The target is a protein adenylyltransferase, or possibly one domain of it. The site combines an acidic loop, strands bearing both charged and nonpolar side chains, and hydrophobic patches on neighboring helices.

Target sequence: MVENSPVAPSRDTIQFMAILRQNLPEISRKYKVSYLGIFGSYVRGEQGPESDLDILVEFEEAPGFFEYIQLEDYLSEILGVKVDLVMKSALKPAIGKHILEEVVAV

The binder is a 118-residue nanobody (VHH), with the starting sequence: EVQLVESGGGVVQPGGSLRLSCAASGFTSTTSPMYWYRQAAGIERELIATIGKYGQTMYVDSVKGRFTISRDNSENTMYLQMNSLRAEDTGLYYCARWSRRGGLTSYWGQGTLVTVSS

Backbone model:
């Protein structure tokens, strides 16, 4: 018996993308973000009730510690889910390649 | 049922090194971001370092270059290597994480004392 193929993104995933796209201009200006993308369990359809939302970020200028934490907290607040904010430059190459293969750009 | 236990604190001279450990148990996820805080006498806890699910790290300027945070997800353990210690680093060191379950809830250990004195 063949399992069903993956279907359209969940309502939560669609809503996360919509919220991020709506706020992207402000996020880009305030935090100097050049790229945002979603990856991990939500993209693969493997998320559970306790899953963090993995967000890949790139910056035009490296942020300070508090600016980075503020962005992560802000994203968690507007999305209603704990965000694990991942800076591309902070990843080891092998892990970064894996993430880039699945990331969905905002 | 959830527990965070810090260890590795002690008394060292300025310029010395210590390695702190934080063992986590009872959590259903072993990959959530984890945090190190410190608290000197008479002031509020301050966040000093964070490590994410994929090993990404950030530090406050006062410890950058001297402290290194790391984690071993298979052992559900986080570490803080502290080098070039200064008197200002004296305090209780706490590890923390949070969970979305039941709202945003922070979990804390009991702390491990680091004393830097000549």
């Amino acid at each position: 018996m063949v399992e069903n193929s993956p279907v359209a993104p969940s309502r939560d995933t669609i809503q996360f993308m919509a919220i991020l796209r709506q706020n992207l201009p402000e996020i880009s200006r305030k935090y100097k973000v050049s790229y945002l993308g979603i990856f991990g369990s939500y993209v693969r359809g493997e998320q559970g009730p306790e899953s963090d939302l993995d967000i890949l970020v790139e910056f035009e200028e490296a942020p300070g510690f508090f600016e980075y934490i503020q962005l992560e907290d802000y994203l968690s607040e507007i999305l209603g889910v704990k965000v694990d904010l991942v800076m591309k430059s902070a990843l080891k190459p092998a892990i970064g390649k894996h993430i880039l293969e699945e990331v969905v750009a905002v | 049922e959830v527990q965070l236990v810090e260890s590795g604190g002690g008394v060292v001279q300025p310029g010395g090194s210590l390695r702190l450990s934080c063992a986590a148990s009872g959590f259903t996820s072993t990959t959530s971001p984890m945090y190190w805080y410190r608290q000197a006498a008479g002031i509020e806890r301050e966040l000093i370092a964070t490590i994410g699910k994929y090993g990404q790290t950030m530090y406050v300027d006062s410890v950058k270059g001297r402290f290194t945070i790391s984690r071993d997800n298979s052992e559900n353990t986080m570490y803080l290597q502290m080098n070039s210690l200064r008197a200002e680093d004296t305090g209780l060191y706490y590890c923390a994480r949070w969970s979305r379950r039941g709202g945003l809830t922070s979990y804390w250990g009991q702390g491990t004392l680091v004393t830097v004195s000549s």

All structures here are computed, and every verdict on binding comes from a prediction rather than a measurement. Residues are numbered sequentially along each chain, without an antibody numbering scheme.

At the start, the binder's CDR2 lies across the target's strands and helices, CDR1 and CDR3 reach the acidic loop at target Glu50, and framework residues Leu47 and Val60 rest against target Phe65. Each round makes one replacement in the parent, the best design so far.

Round 1 makes W98Y in CDR3, where the tryptophan lies against target Lys82. The binder is predicted to bind about as readily as before, and the parent stays. Tyr98 only grazes the lysine, which suggests that close contact from the larger ring contributes little.

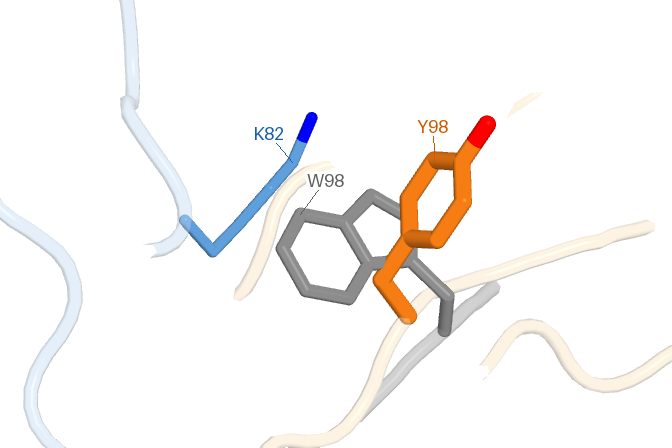
W98Y beside target Lys82, with the old side chain gray, the new one orange and target residues blue, as in all close-ups. These views use one predicted model apiece and draw its polar contacts as dashes; the text goes by what most predictions agree on, which may be fewer bonds.

Round 2 makes R100N in CDR3, replacing an arginine that leans on target Val81. This is expected to strengthen the complex, and the variant becomes the parent. Asn100 hydrogen-bonds to the backbone of target Glu50, Ser51 and Lys82 and nestles against Glu50, Val81 and Lys82. Binder Arg101 and Leu104 also gain packing, against target Glu50 and Lys82 respectively. The short amide, both a donor and an acceptor, probably matches this exposed backbone better than a long arginine does.

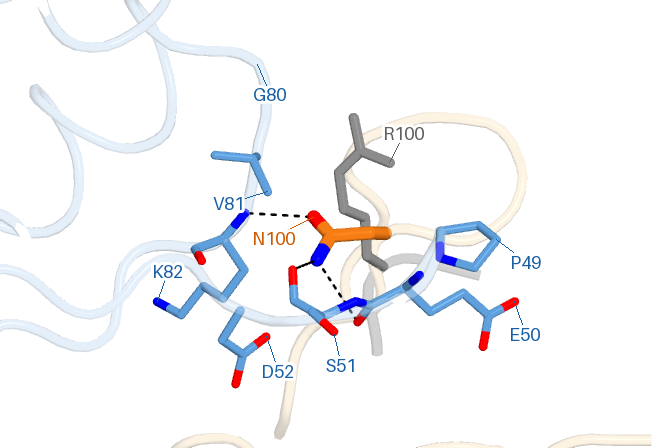
R100N with target Glu50, Ser51, Val81 and Lys82.

Round 3 makes M58V in CDR2, where the methionine sits against target Phe65 and Tyr68. The variant is predicted to bind far less tightly than the parent and is dropped. It cannot be placed reliably on the target, so its contacts are unknown. A flexible methionine can mold itself to aromatic rings, which a short, branched valine may fail to reach.

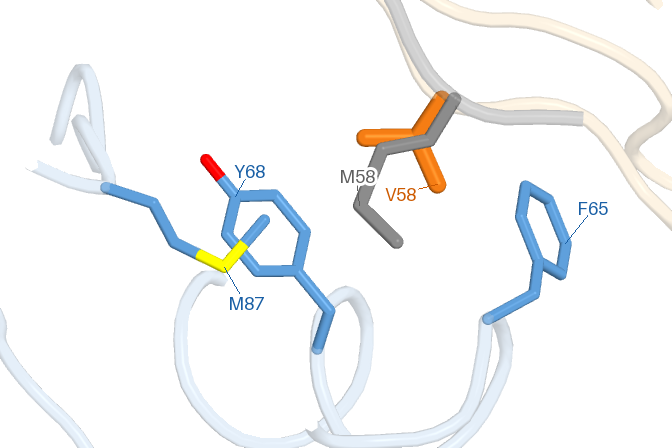
M58V with target Phe65, Tyr68 and Met87.

Round 4 makes S32H in CDR1, at a serine that hydrogen-bonds to target Asp52. The replacement sharply reduces predicted affinity, so Ser32 stays. No dependable binding arrangement emerges. The imidazole ring may be too bulky for a spot where a small hydroxyl meets the carboxylate.

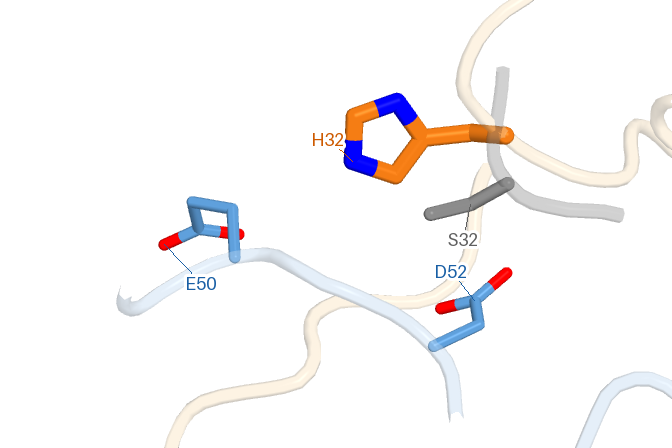
S32H with target Glu50 and Asp52.

Round 5 makes Y54R in CDR2. The tyrosine contacts target Phe39, Asp54, Val86 and Ile95 and hydrogen-bonds to that aspartate. Relative to the parent, the replacement is computed to disfavor complex formation strongly and is not kept. The variant's position on the target is uncertain. Arginine could in principle pair with the aspartate, but its charge probably suits the nonpolar surroundings poorly.

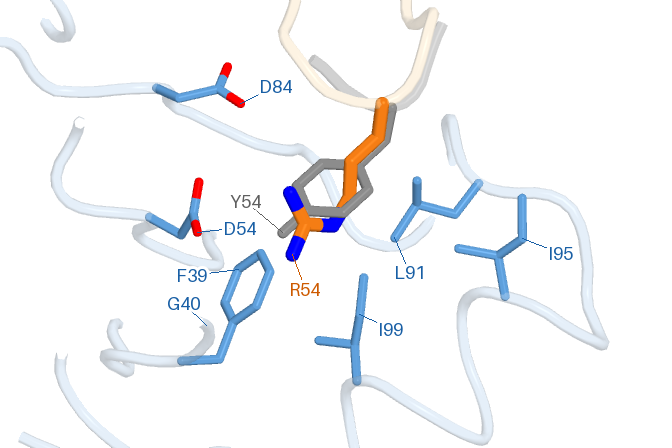
Y54R among target Phe39, Asp54, Leu91, Ile95 and Ile99.

Round 6 makes L104S in CDR3, where the leucine touches target Ser76 and Lys82. Modelled binding is much looser, and the parent stands. The complex is too uncertain to yield contacts, but serine plausibly lacks the nonpolar bulk to cover the hydrocarbon stem of the lysine.

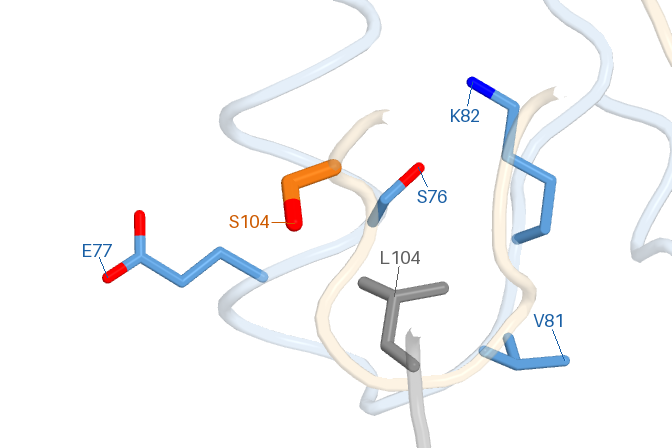
L104S laid onto the parent's pose, with target Ser76, Glu77, Val81 and Lys82.

Round 7 makes T50V in CDR2, at a threonine that only brushes target Phe65 and Ile69. The binder is now predicted to bind less readily, so Thr50 remains. Val50 does settle against target Phe65, but binder Asn100 loses its hydrogen bond to the backbone of target Glu50. Exchanging a hydroxyl for a methyl may shift how the binder sits, though the contacts do not clearly explain the result.

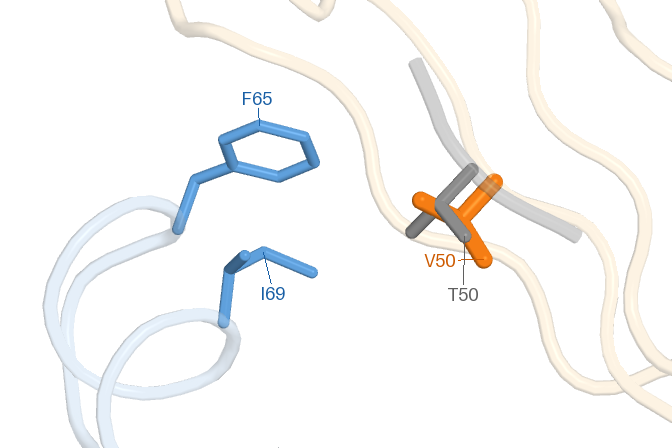
T50V with target Phe65 and Ile69.

Round 8 makes R101A in CDR3, where the arginine lies along target Glu50 and forms a salt bridge with it. This is expected to leave the complex about as stable, and the parent is retained. Ala101 still touches the glutamate, and binder Asn100 gains a hydrogen bond to target Asp52. Either the salt bridge is worth little, as is common near solvent, or the new bond offsets its loss.

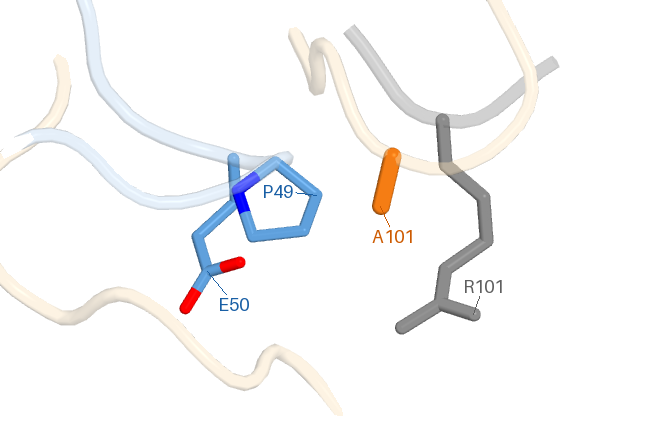
R101A with target Pro49 and Glu50.

Round 9 makes Y54M, removing the ring that meets target Phe39, Val86 and Ile95 along with the hydrogen bond to target Asp54. The variant is computed to bind less tightly than the parent and is set aside. Met54 rests only against target Ile99, and binder Asn100 loses its packing against target Lys82. Hydrophobic character alone seems insufficient here, since methionine supplies neither a broad flat face nor a hydroxyl.

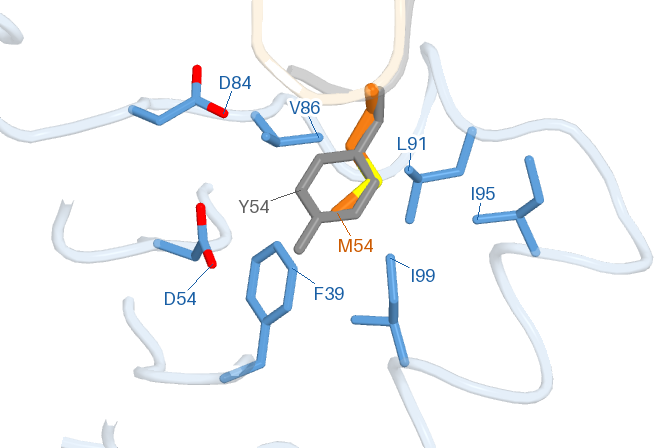
Y54M among target Phe39, Asp54, Val86, Ile95 and Ile99.

Round 10 makes M58S, again at the methionine beside target Phe65 and Tyr68. Predicted affinity falls steeply, and Met58 stays. The variant has no trustworthy placement. With both a polar and a nonpolar shorter residue faring badly, the length and flexibility of methionine probably matter on this aromatic patch.

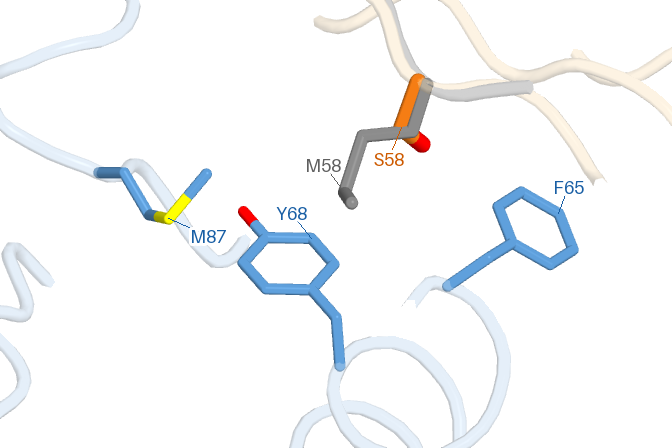
M58S with target Phe65, Tyr68 and Met87.

Round 11 makes N100P, replacing the asparagine that bonds to the backbone of target Glu50, Ser51 and Lys82. In the prediction, complex formation is far less favorable than for the parent, which is kept. No reliable structure of the complex results. Proline cannot donate hydrogen bonds, and its ring may also force CDR3 into a different shape.

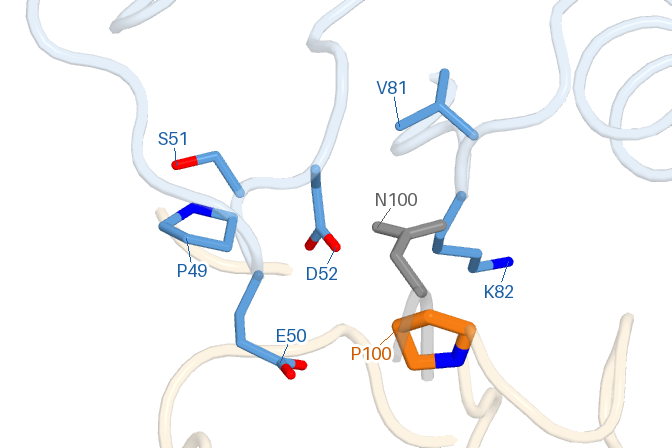
N100P with target Glu50, Ser51, Val81 and Lys82.

Round 12 makes G52N in CDR2, where the glycine makes only glancing contact with target Asp84. Modelled binding is much tighter, and this variant, which also carries R100N, becomes the parent. Asn52 presses against that aspartate and hydrogen-bonds to it. Binder Gln56 gives up its own bond to target Asp84 and gains bonds to target Tyr68 and the Met87 backbone, while binder Tyr54 gains contact with target Leu91. The new amide appears to fill a vacancy and take over the aspartate, freeing the glutamine for other partners.

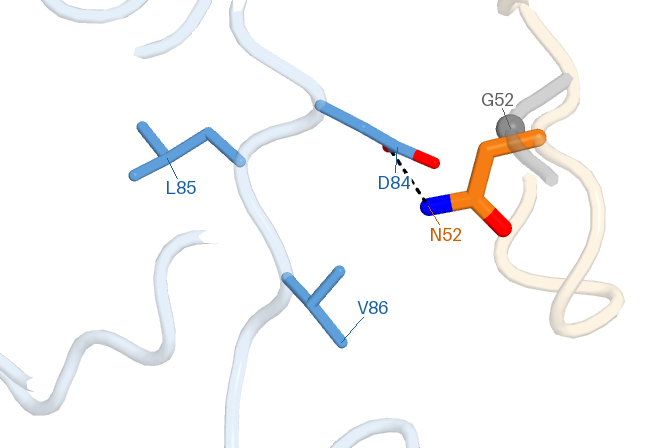
G52N with target Asp84, Leu85 and Val86.

Round 13 makes N100R, restoring the starting residue. In this parent the asparagine touches target Glu50, Val81 and Lys82 and bonds to the backbone of Ser51 and Lys82. The binder is predicted to bind less readily, so Asn100 stays. Arg100 merely skims target Pro49, Glu50 and Gly80, and binder Arg101 loses both its packing and its salt bridge with target Glu50. As in round 2, the asparagine seems to hold this stretch of CDR3 against the target.

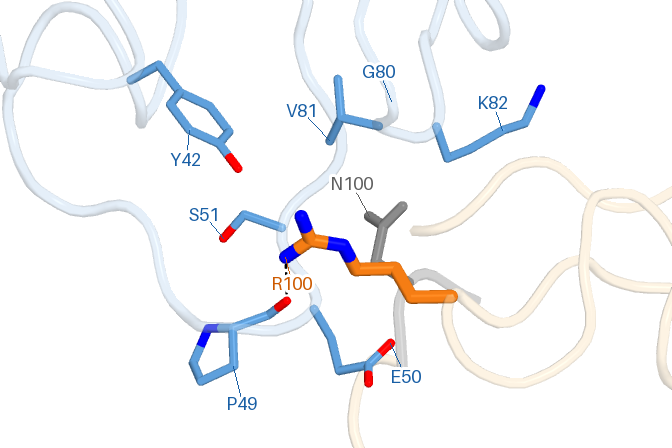
N100R with target Pro49, Glu50, Ser51, Gly80, Val81 and Lys82.

Round 14 makes Q56E in CDR2. The glutamine hydrogen-bonds to target Tyr68 and the backbone of Leu85 and Met87, and touches Ala90. The replacement is expected to weaken the complex greatly and is dropped. Glu56 lies against target Val86, Met87 and Ala90 but keeps only the bond to Met87, and binder Asn52 loses its bond to target Asp84. Glutamate has nearly the same shape but lacks the amide's donor group, and its charge is probably unwelcome near that aspartate.

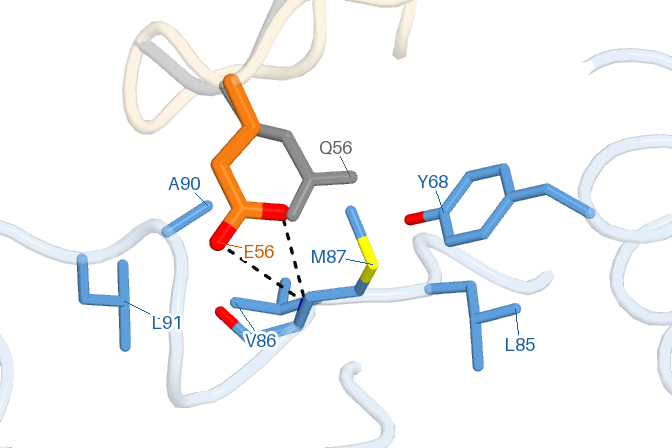
Q56E with target Tyr68, Leu85, Val86, Met87 and Ala90.

Round 15 makes L104S in the current parent, where the leucine still meets target Ser76 and Lys82. The variant is predicted to bind less tightly than the parent and is not carried forward. Ser104 makes no lasting contact with the target. Binder Asn100 loses packing against target Glu50 and Val81, as does binder Arg101 against Glu50, suggesting that the leucine also helps seat its CDR3 neighbors.

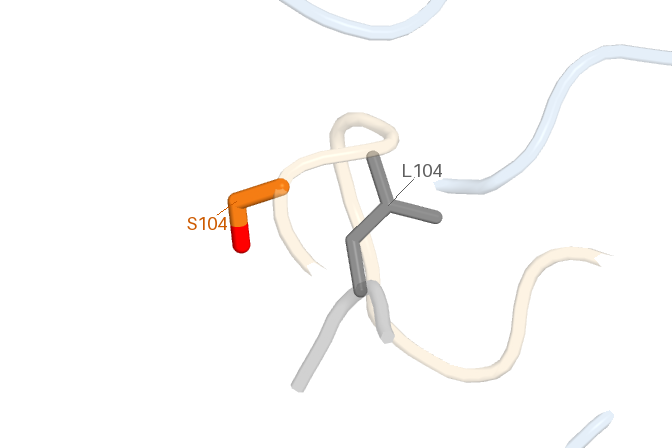
L104S with the parent laid onto the variant's pose and no target residue near enough to draw.

Round 16 makes S99K in CDR3, at a serine just within reach of target Glu50. Computed affinity drops sharply, and Ser99 remains. Despite its complementary charge, Lys99 hardly touches the glutamate. Binder Asn100 and Arg101 both lose packing against it, and binder Pro33 no longer rests on target Lys82. The long side chain probably disturbs the loops without gaining a salt bridge in return.

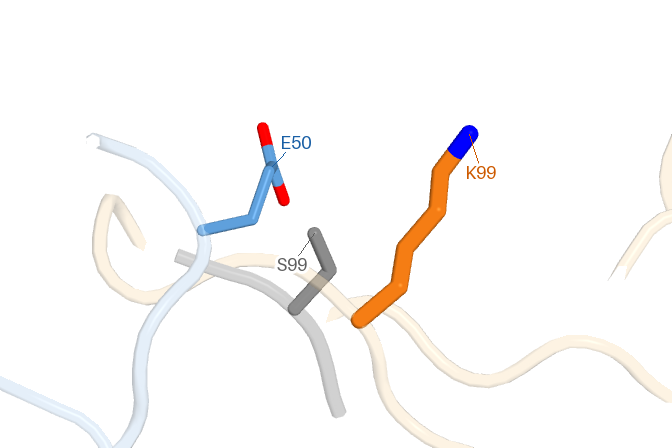
S99K with target Glu50.

Round 17 makes Y54R in the current parent. Here the tyrosine is surrounded by target Phe39, Val86, Leu91, Ile95 and Ile99, and both touches and hydrogen-bonds to target Asp54. The replacement is predicted to disfavor complex formation heavily, and the parent stands. As in round 5, no credible bound arrangement is found, supporting the idea that this largely hydrophobic pocket accommodates a charged side chain poorly.

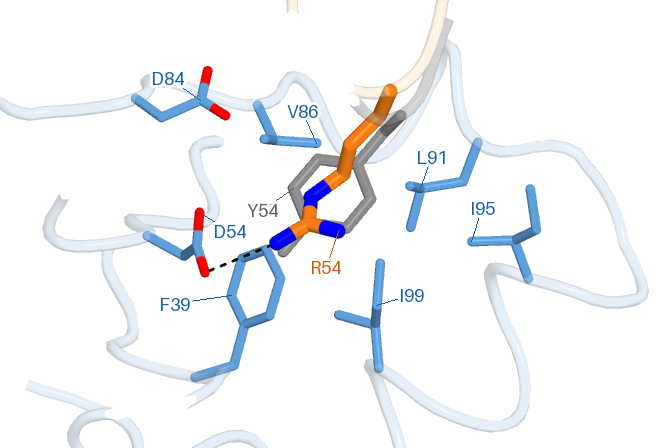
Y54R among target Phe39, Asp54, Val86, Leu91, Ile95 and Ile99.

Round 18 makes S32T, at the CDR1 serine that hydrogen-bonds to target Asp52. Predicted binding is far looser, so Ser32 is kept. Thr32 retains a hydroxyl yet holds no stable contact with the target. Hydrogen bonds from binder Thr28, Tyr35 and Asn52 to target Glu50, Lys82 and Asp84, respectively, also disappear. Together with S32H, this suggests a position so confined that even an added methyl upsets the fit.

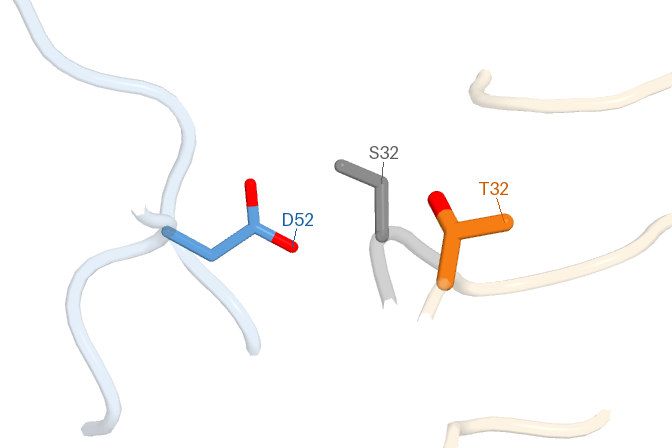
S32T with target Asp52.

The best design is the one from round 12, carrying R100N and G52N. It is predicted to bind far better than the starting nanobody, with moderate confidence in the modelled interface.

Final sequence: EVQLVESGGGVVQPGGSLRLSCAASGFTSTTSPMYWYRQAAGIERELIATINKYGQTMYVDSVKGRFTISRDNSENTMYLQMNSLRAEDTGLYYCARWSNRGGLTSYWGQGTLVTVSS

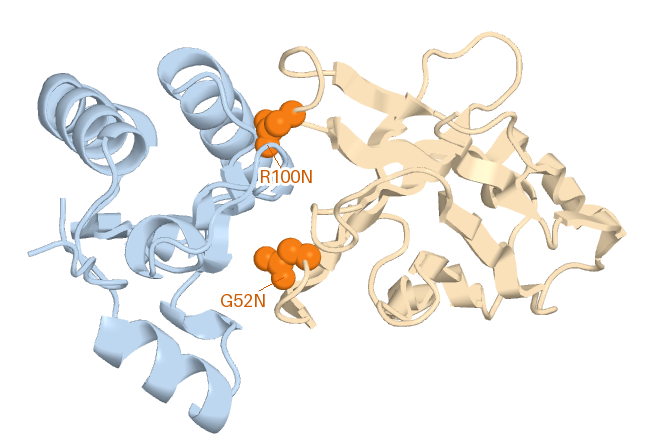
The whole final complex, with the target pale blue, the binder pale orange and the side chains from G52N and R100N as orange spheres.

Against this target, the predictions favor a CDR2 that combines hydrophobic packing with neutral amides. Binder position 54 does best with tyrosine, whose ring fills the pocket around target Phe39 and Val86 while it hydrogen-bonds to target Asp54. Binder position 58 calls for a long, flexible, nonpolar side chain against target Phe65 and Tyr68. Binder Asn52 engages target Asp84, and binder Gln56 bonds to target Tyr68 and the nearby strand backbone.

Near the acidic loop, the predictions favor a small serine at binder position 32, an asparagine at 100 for the target's exposed backbone, and a leucine at 104 over target Lys82. Binder positions 98 and 101 look more forgiving, though each rests on a single replacement. The changes to avoid in the binder are enlarging Ser32, shortening Met58 or Leu104, removing the Tyr54 ring, exchanging Thr50 for valine, and placing proline at 100 or a negative charge at 56. Although the site is rich in acidic residues, positive charge at binder positions 54, 99 and 100 lowers predicted affinity, and both predicted gains come from well-placed, uncharged asparagines.